# Notebook: a nanobody against an ASCH domain-containing protein

Target, an ASCH domain-containing protein from Coriobacteriia (possibly one domain of it): MKAISVLPIWGTFFLFGAKSIECRTWQTSHRGDLLICTSSRREPGGISGHAVCVAKLVDIVPFRKKHLELACMDEMPAKPSYAWILEDVRLIRPFPVKGKLRIYEVDEPVEVMSEPVANLSRRAEKEALDVINELYFPLVHFGDDPDARELWS

Starting nanobody, the first reference, numbered sequentially along the chain: EVQLVESGGGLVQPGGSLRLSCTTSTSIRRFIAMGWYRQAPGKQRELVASIGLNDNTKYADSMKGRFTISRDNARNTVFLEMNNLTTEDTAVYYCNARRYSETDGFKDYWGQGTQVTVSS

This is the structural model for those sequences.
Amino acid sequence: MKAISVLPIWGTFFLFGAKSIECRTWQTSHRGDLLICTSSRREPGGISGHAVCVAKLVDIVPFRKKHLELACMDEMPAKPSYAWILEDVRLIRPFPVKGKLRIYEVDEPVEVMSEPVANLSRRAEKEALDVINELYFPLVHFGDDPDARELWS
Amino acid sequence: EVQLVESGGGLVQPGGSLRLSCTTSTSIRRFIAMGWYRQAPGKQRELVASIGLNDNTKYADSMKGRFTISRDNARNTVFLEMNNLTTEDTAVYYCNARRYSETDGFKDYWGQGTQVTVSS
């Protein structure tokens, strides 16, 4: 499966359905399933060095102000950039991965554990929270950061 | 720019109930936590209740059992249901929201406040 790496905190915002646009200065011809992996950086509130979710890359367009919200960005990027439009972000059984730059292949099987997180029914939302608490929460690095604890509490 | 708009405050008799609402100008999912603080005259602002991204709730000890926080992601709204109100609950109630950005880290946003007055 094609994959990209993000900082661990952005992986967390994908999982909670807050993020569905990725901002990059480069493009790809790839469309369809894209595995979201987290870098090895230890960030409070993040899961490091894992494949954490899968999304459907449906389009890449010039990044504009309307993309800021779903990209979880407060300001426009300093350089001309592209919005990678992701749909159907789904929870998976997370697994360790050694991240690489740009787009790369991950050969491990991907086990989808949820319906798309952005449009969950009340029942599906409860099931997704159970998955998060059982499979993701044990992997989170908190340190002594109260904001990181708040994010997951 | 993030804007938080409170509503539902007003005058109520002791033992009464109110429901406060706070609507955000952005997706509620952008906030790692949302909640309510209150400030009575001559007192410091204090936490009333908060709710996180995973719907976990926290309450100040004095509010447990009387107040309920909830959220509606589709309407970008957080609610505070307040029951069995007493004159001690008279205060300005502020909506608070906290989010993360790469450039600023964790940042708080505040509403302008809504007055709750409990008197006979």

Everything below is computed, structures and outcomes alike: each verdict rests on how a structure prediction model rates the interface, and nothing here has been measured at the bench.

## 1. p.Arg29Leu + p.Arg30Val + p.Lys58Gln

The triple mutant is a poorer predicted binder than the starting nanobody, which stays the reference. Two of the mutations sit in CDR1 and the third in CDR2. In the reference, Arg29 lies against target Ala18, Arg30 rests on target Cys72 and forms a salt bridge with target Asp74, and Lys58 forms another with target Glu150. The mutant's interface is not predicted confidently, so its new contacts cannot be read. All three mutations remove a positive charge, two of them from beside target acids, which probably costs attraction. The mutations come together, so the loss cannot be divided among them.

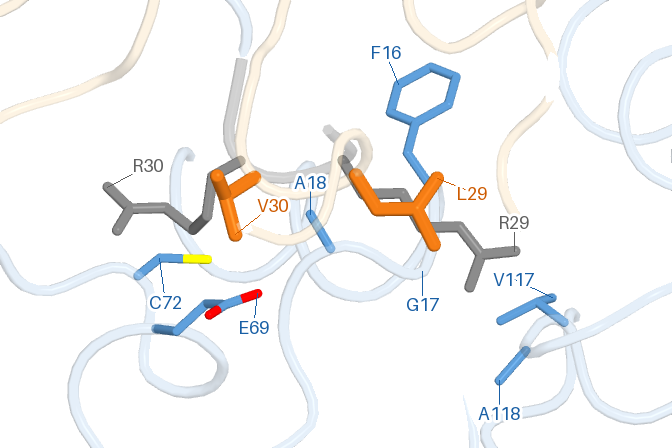
Close-up of p.Arg29Leu and p.Arg30Val, with the old side chains in gray, the new ones in orange and target residues, including Ala18, Glu69 and Cys72, in blue. Only one of the repeated predictions is pictured each time, with dashes for its possible hydrogen bonds; the description keeps to bonds found in a majority of the models.

## 2. p.Asp104Ser

With this single CDR3 mutation, predicted affinity is higher, and the mutant becomes the new reference. In the old reference, Asp104 sits close to target Asp74, so two negative charges face each other. Ser104 makes no lasting contact with the target. The gain therefore seems to come from what is removed: a small, neutral side chain most likely relieves a repulsion. Elsewhere, the binder's Asp55 now touches target Leu129, a shift that may or may not matter.

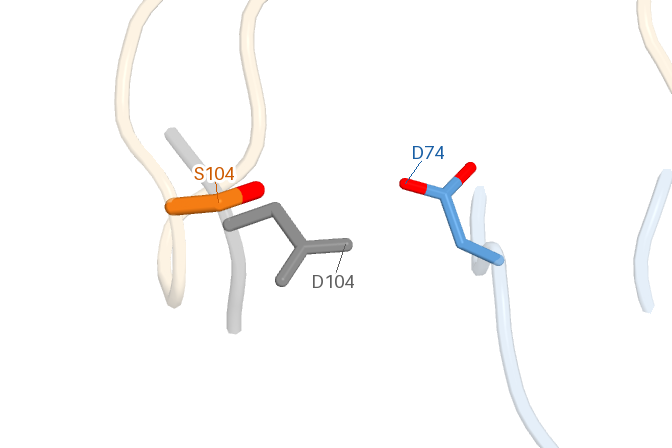
Close-up of p.Asp104Ser beside target Asp74.

## 3. p.Tyr100Leu

Predicted affinity decreases, and the reference is unchanged. Tyr100, in CDR3, lies against target Ile9 in the reference; in the starting design it also reaches target Trp10 and Phe13. This part of the target is greasy and partly aromatic. Leucine is hydrophobic too, but smaller and without a ring, so it probably covers less of that surface. The model is unsure how the mutant sits, which leaves the lost contact as an inference rather than an observation.

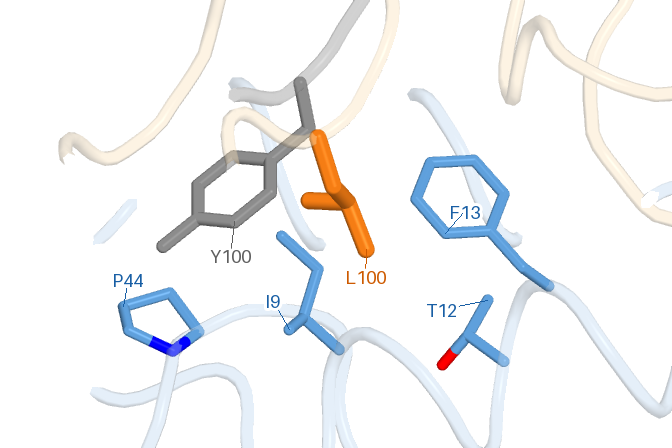
Close-up of p.Tyr100Leu, with target residues Ile9, Thr12, Phe13 and Pro44.

## 4. p.Leu53Met

This CDR2 mutant is predicted to bind about as well as the reference, which is kept. Leu53 nestles against target Phe16 and Leu151. Met53 keeps both neighbors and adds target Phe13. Leucine and methionine are both hydrophobic and similar in size, so the patch probably accepts either one. The extra contact brings no visible benefit.

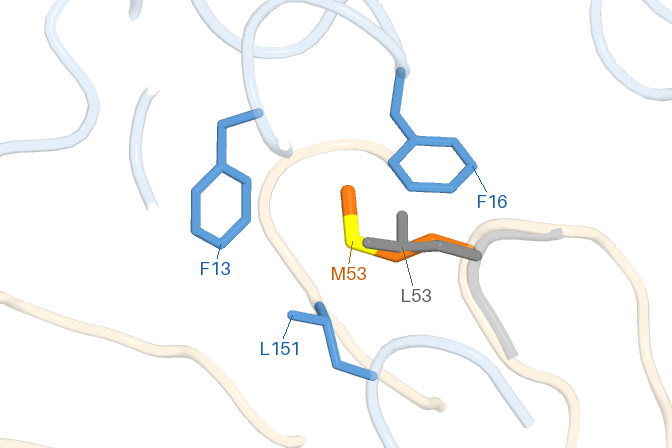
Close-up of p.Leu53Met, with target residues Phe13, Phe16 and Leu151.

## 5. p.Arg30His + p.Arg99Trp + p.Phe106Met

The triple mutant is a poorer predicted binder, so the reference stands. In the reference, Arg30 in CDR1 touches target Cys72, hydrogen-bonds to its backbone and forms a salt bridge with target Asp74. Arg99 in CDR3 forms a salt bridge with the same aspartate, while Phe106, also in CDR3, rests on target Asp147. No trustworthy placement emerges for the mutant. Tryptophan is neutral and histidine is at best weakly charged, so the pull on Asp74 is probably reduced. Whether the change at position 106 helps or hurts is hidden by the other two.

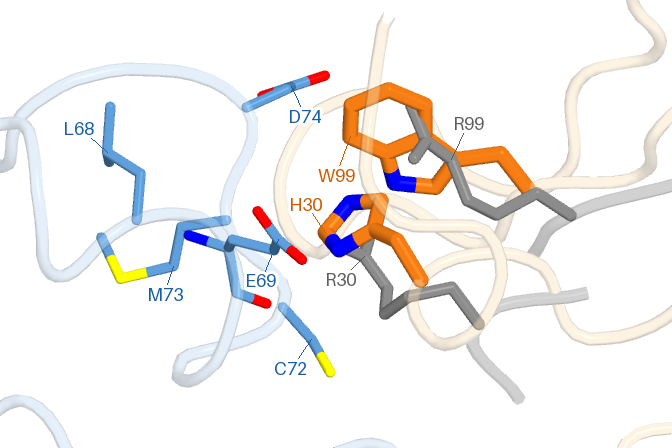
Close-up of p.Arg30His and p.Arg99Trp, with target residues including Glu69, Cys72 and Asp74.

## 6. p.Leu53Pro

Predicted affinity is lower, and the reference does not change. Position 53 is the CDR2 site where methionine makes no difference. Pro53 still touches target Leu151 but loses target Phe16, while the neighboring binder residue Asn54 picks up target Leu129. Proline is hydrophobic but more compact than leucine or methionine, so it probably fills less of the space beside Phe16. The new contact from Asn54 does not make up for it in the prediction.

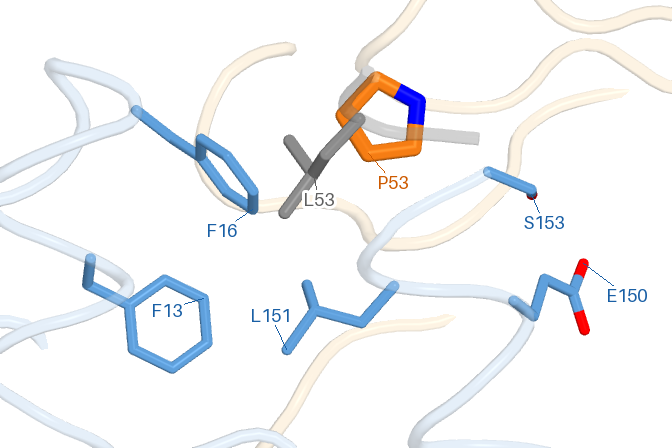
Close-up of p.Leu53Pro, with target residues including Phe13, Phe16 and Leu151.

## 7. p.Ile32Leu + p.Leu53Phe + p.Asn56Pro

Together these mutations give a poorer predicted binder, and the reference remains in place. Ile32 in CDR1 sits against target Phe13 and Leu151; Leu53 in CDR2 covers target Phe16 and Leu151; Asn56, also in CDR2, touches target Ser153 and hydrogen-bonds to its backbone. The mutant's contacts are too uncertain to interpret. One likely cost is at position 56, where proline's side chain cannot form the hydrogen bond that asparagine makes. The two hydrophobic swaps are not tested alone, so their share is unknown.

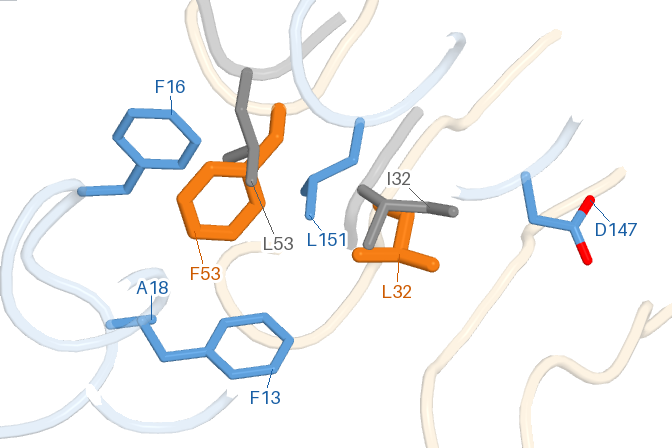
Close-up of p.Ile32Leu and p.Leu53Phe, with target residues including Phe13, Phe16 and Leu151.

## 8. p.Tyr100Arg

Predicted affinity drops sharply, and the reference holds. This is the CDR3 position where leucine also does worse, though by less. Tyr100 lies against target Ile9, and the prediction offers no reliable position for its replacement. Arginine loses the aromatic ring, as leucine does, and also brings a charge to a mainly hydrophobic patch. That second mismatch may explain the larger fall.

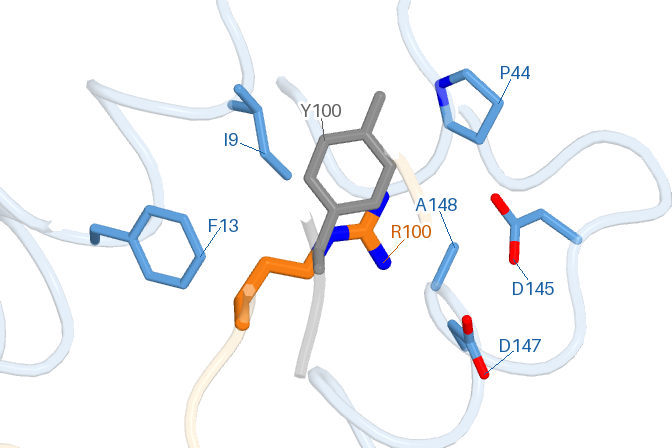
Close-up of p.Tyr100Arg, with target residues including Ile9, Phe13 and Asp147.

## 9. p.Arg29Tyr

This CDR1 mutant is a far poorer predicted binder, and the reference is retained. Here Arg29 lies along target Gly17 and Ala18 and forms a salt bridge with target Glu125. Tyrosine can offer a surface to the small residues, but it has no positive charge for the glutamate. Losing that charge is the likeliest cost, although the mutant's own contacts are not confidently modelled.

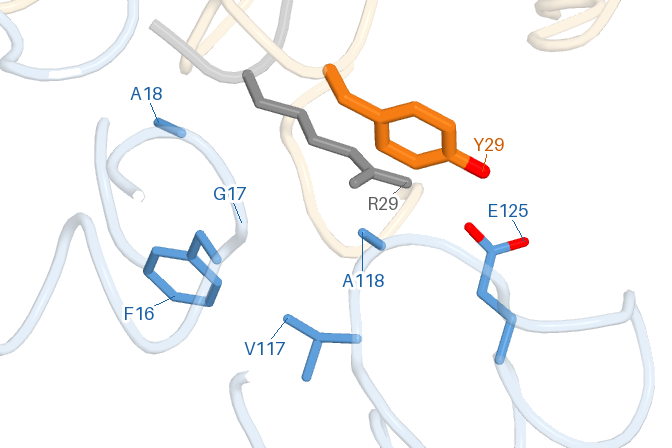
Close-up of p.Arg29Tyr, with target residues including Gly17, Ala18 and Glu125.

## 10. p.Arg99Ser

The mutant is a poorer predicted binder, and the reference carries on. Arg99, in CDR3, forms a salt bridge with target Asp74. Serine is short and neutral, so it cannot replace that charge pairing, which probably accounts for the loss. The mutant's interface is uncertain, but this time the mutation stands alone, so the effect belongs to position 99.

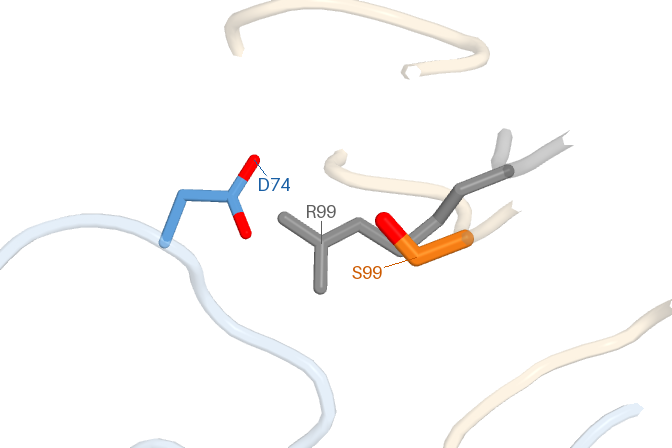
Close-up of p.Arg99Ser beside target Asp74.

## 11. p.Asn54Asp + p.Arg98Trp + p.Ser101Asp

The triple mutant is predicted to bind far less well, and the reference stays. In CDR2, Asn54 touches target Phe16 and Trp152 and hydrogen-bonds to target Asn133 and to the backbone of Trp152. In CDR3, Arg98 forms salt bridges with target Asp147 and Glu150, while Ser101 makes only slight contact with target Asp74. The new contacts cannot be read with confidence. Two added negative charges and one lost positive charge probably suit this acidic stretch of target badly, but the three effects cannot be separated.

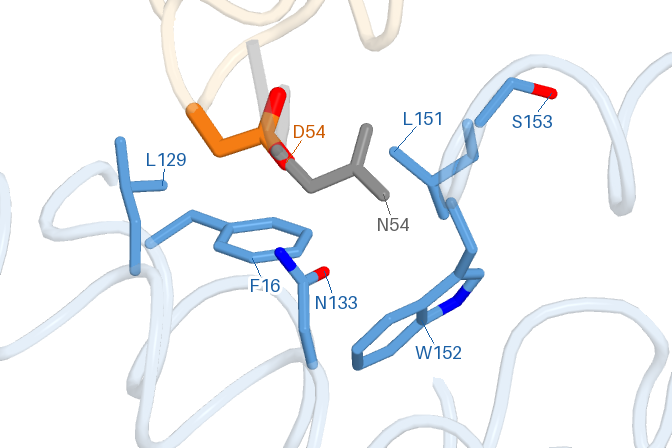
Close-up of p.Asn54Asp, with target residues including Phe16, Asn133 and Trp152.

## 12. p.Ser101Glu

Predicted affinity decreases, and the reference is kept. Ser101, in CDR3, only brushes target Asp74, whereas Glu101 places a second negative charge near it. Repulsion is the simplest explanation. Contacts shift elsewhere too. The binder's Ser27 gains target Glu69 and Lys58 regains its salt bridge with target Glu150, while Arg29 loses target Gly17, Asp55 loses target Leu129 and Asn73 loses a hydrogen bond to target Glu125. The gains do not rescue the mutant.

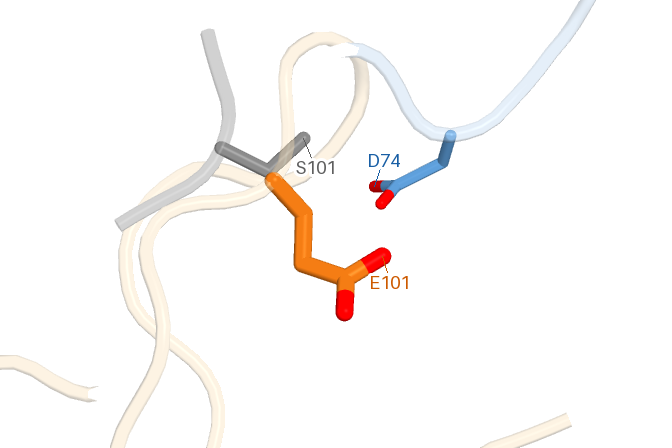
Close-up of p.Ser101Glu beside target Asp74.

## 13. p.Ala33Val + p.Gly52Ser + p.Asp55Thr

The triple mutant is a better predicted binder and becomes the reference. Position 33 is in CDR1, the other two in CDR2. Val33 stays against target Glu150, as Ala33 does, and Thr55 keeps Asp55's contact with target Leu129. Ser52 has slight contact with target Glu150, Leu151 and Ser153, where Gly52 has it with Glu150 alone. Elsewhere, the binder's Ile32 gains target Asp147, Arg30 loses its hydrogen bond to the backbone of target Cys72, and Leu53 loses target Leu151. Replacing Asp55 removes a negative charge that lies close to target Glu125 in the starting design, which may help. The three mutations are never separated, so none can claim the gain.

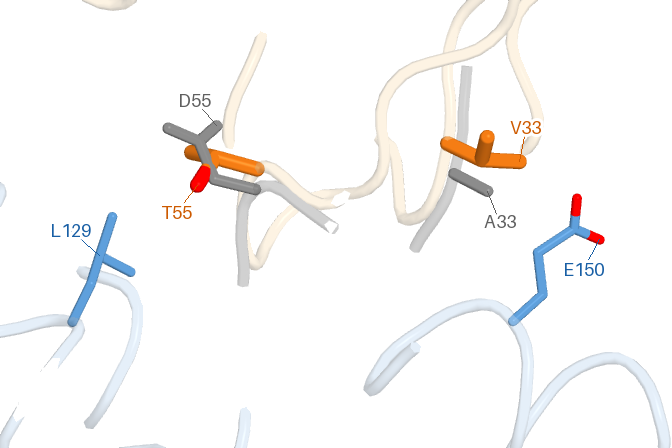
Close-up of p.Ala33Val and p.Asp55Thr, with target residues Leu129 and Glu150.

## 14. p.Phe106Tyr

Predicted affinity increases by a large margin, and this mutant is the new reference. Phe106, in CDR3, rests on target Asp147, and so does Tyr106. Tyrosine keeps the aromatic ring and adds a polar hydroxyl, which may sit more comfortably beside an acid, though no new hydrogen bond to the target is modelled there. Other binder residues move as well. Leu53 regains target Leu151, Asn54 gains a backbone-to-backbone hydrogen bond with the same residue, and Lys58 pairs with target Glu150; in exchange, Ile32 loses target Phe13 and Arg98 its salt bridge with Glu150. The contacts do not fully explain so large a gain.

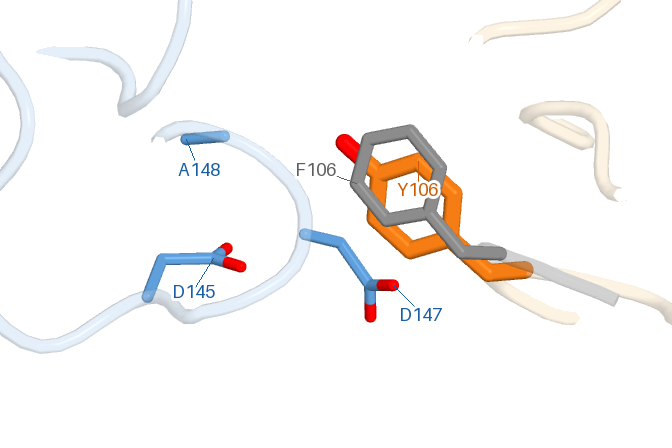
Close-up of p.Phe106Tyr, with target residues Asp145, Asp147 and Ala148.

## 15. p.Arg29Trp

The mutant is a far poorer predicted binder, and the reference stands. Trp29 in CDR1 keeps target Gly17 and Ala18 and even adds target Phe16. The binder's Arg30 gains a salt bridge with target Glu69, and Ile32 exchanges target Asp147 for Phe13. Against that, Leu53 and Asn54 both lose target Leu151. More contact at position 29 clearly does not mean a better prediction. As with tyrosine, the missing positive charge near target Glu125 is a plausible cause, although the current reference shows no salt bridge there.

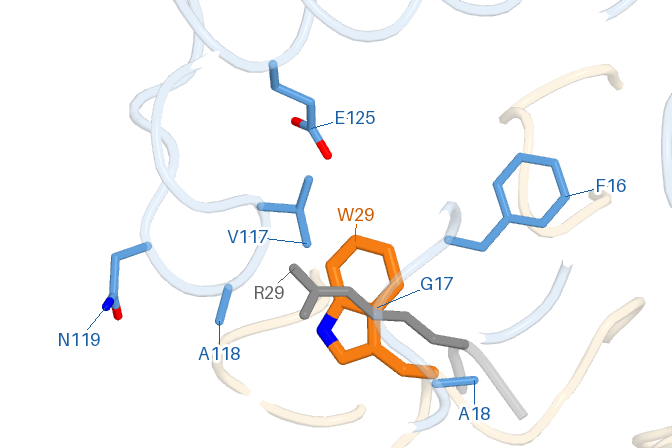
Close-up of p.Arg29Trp, with target residues including Phe16, Gly17, Ala18 and Glu125.

## 16. p.Gly105Arg

This CDR3 mutant is predicted to bind about as well as the reference, which is kept. Neither Gly105 nor Arg105 holds a steady contact with the target. That fits the flat result: even a large, charged side chain changes little where it finds no lasting partner.

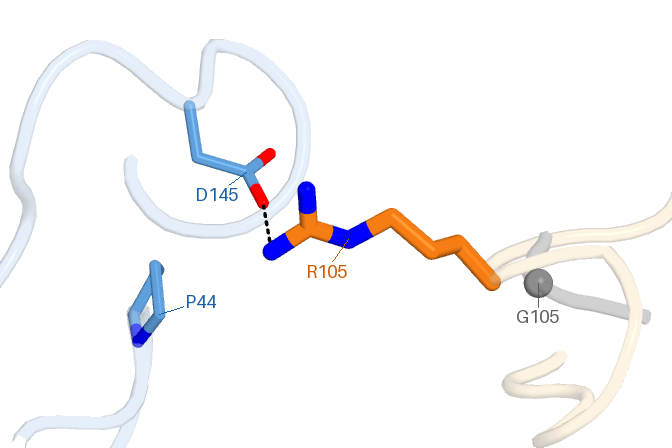
Close-up of p.Gly105Arg, with target residues Pro44 and Asp145.

## The best design and what this target wants

The best design is the p.Phe106Tyr mutant, which also carries p.Asp104Ser, p.Ala33Val, p.Gly52Ser and p.Asp55Thr. It is a far better predicted binder than the starting nanobody: EVQLVESGGGLVQPGGSLRLSCTTSTSIRRFIVMGWYRQAPGKQRELVASISLNTNTKYADSMKGRFTISRDNARNTVFLEMNNLTTEDTAVYYCNARRYSETSGYKDYWGQGTQVTVSS

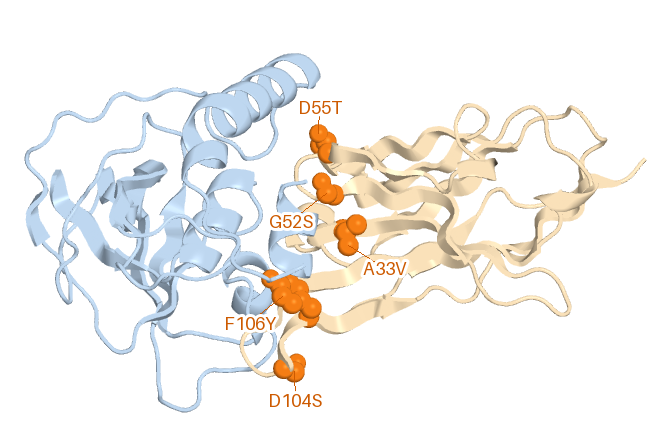
The whole final complex, with the target in pale blue, the binder in pale orange and the side chains that differ from the start as orange spheres.

The predictions favor a binder that answers an acidic, partly greasy surface with positive charge and well-placed hydrophobic groups. Arginine is favored at position 29, near target Glu125, where tyrosine and tryptophan both fall far behind, and at position 99, opposite target Asp74. Arg30, Lys58 and Arg98 also pair with target acids in the final model, but they change only in combinations, so their individual worth remains open.

Position 100 favors tyrosine against target Ile9, Trp10 and Phe13; leucine does worse and arginine much worse. Position 53 favors a flexible hydrophobic side chain, leucine or methionine, over proline beside target Phe16 and Leu151. Tyrosine is strongly favored over phenylalanine at position 106, by target Asp147.

Extra negative charge near target Asp74 is best avoided: serine beats aspartate at position 104 and glutamate at position 101. The polar contacts of Asn54 and Asn56 look worth keeping, though neither is tested alone. Valine, serine and threonine at positions 33, 52 and 55 are favored only as a set, and position 105 appears tolerant.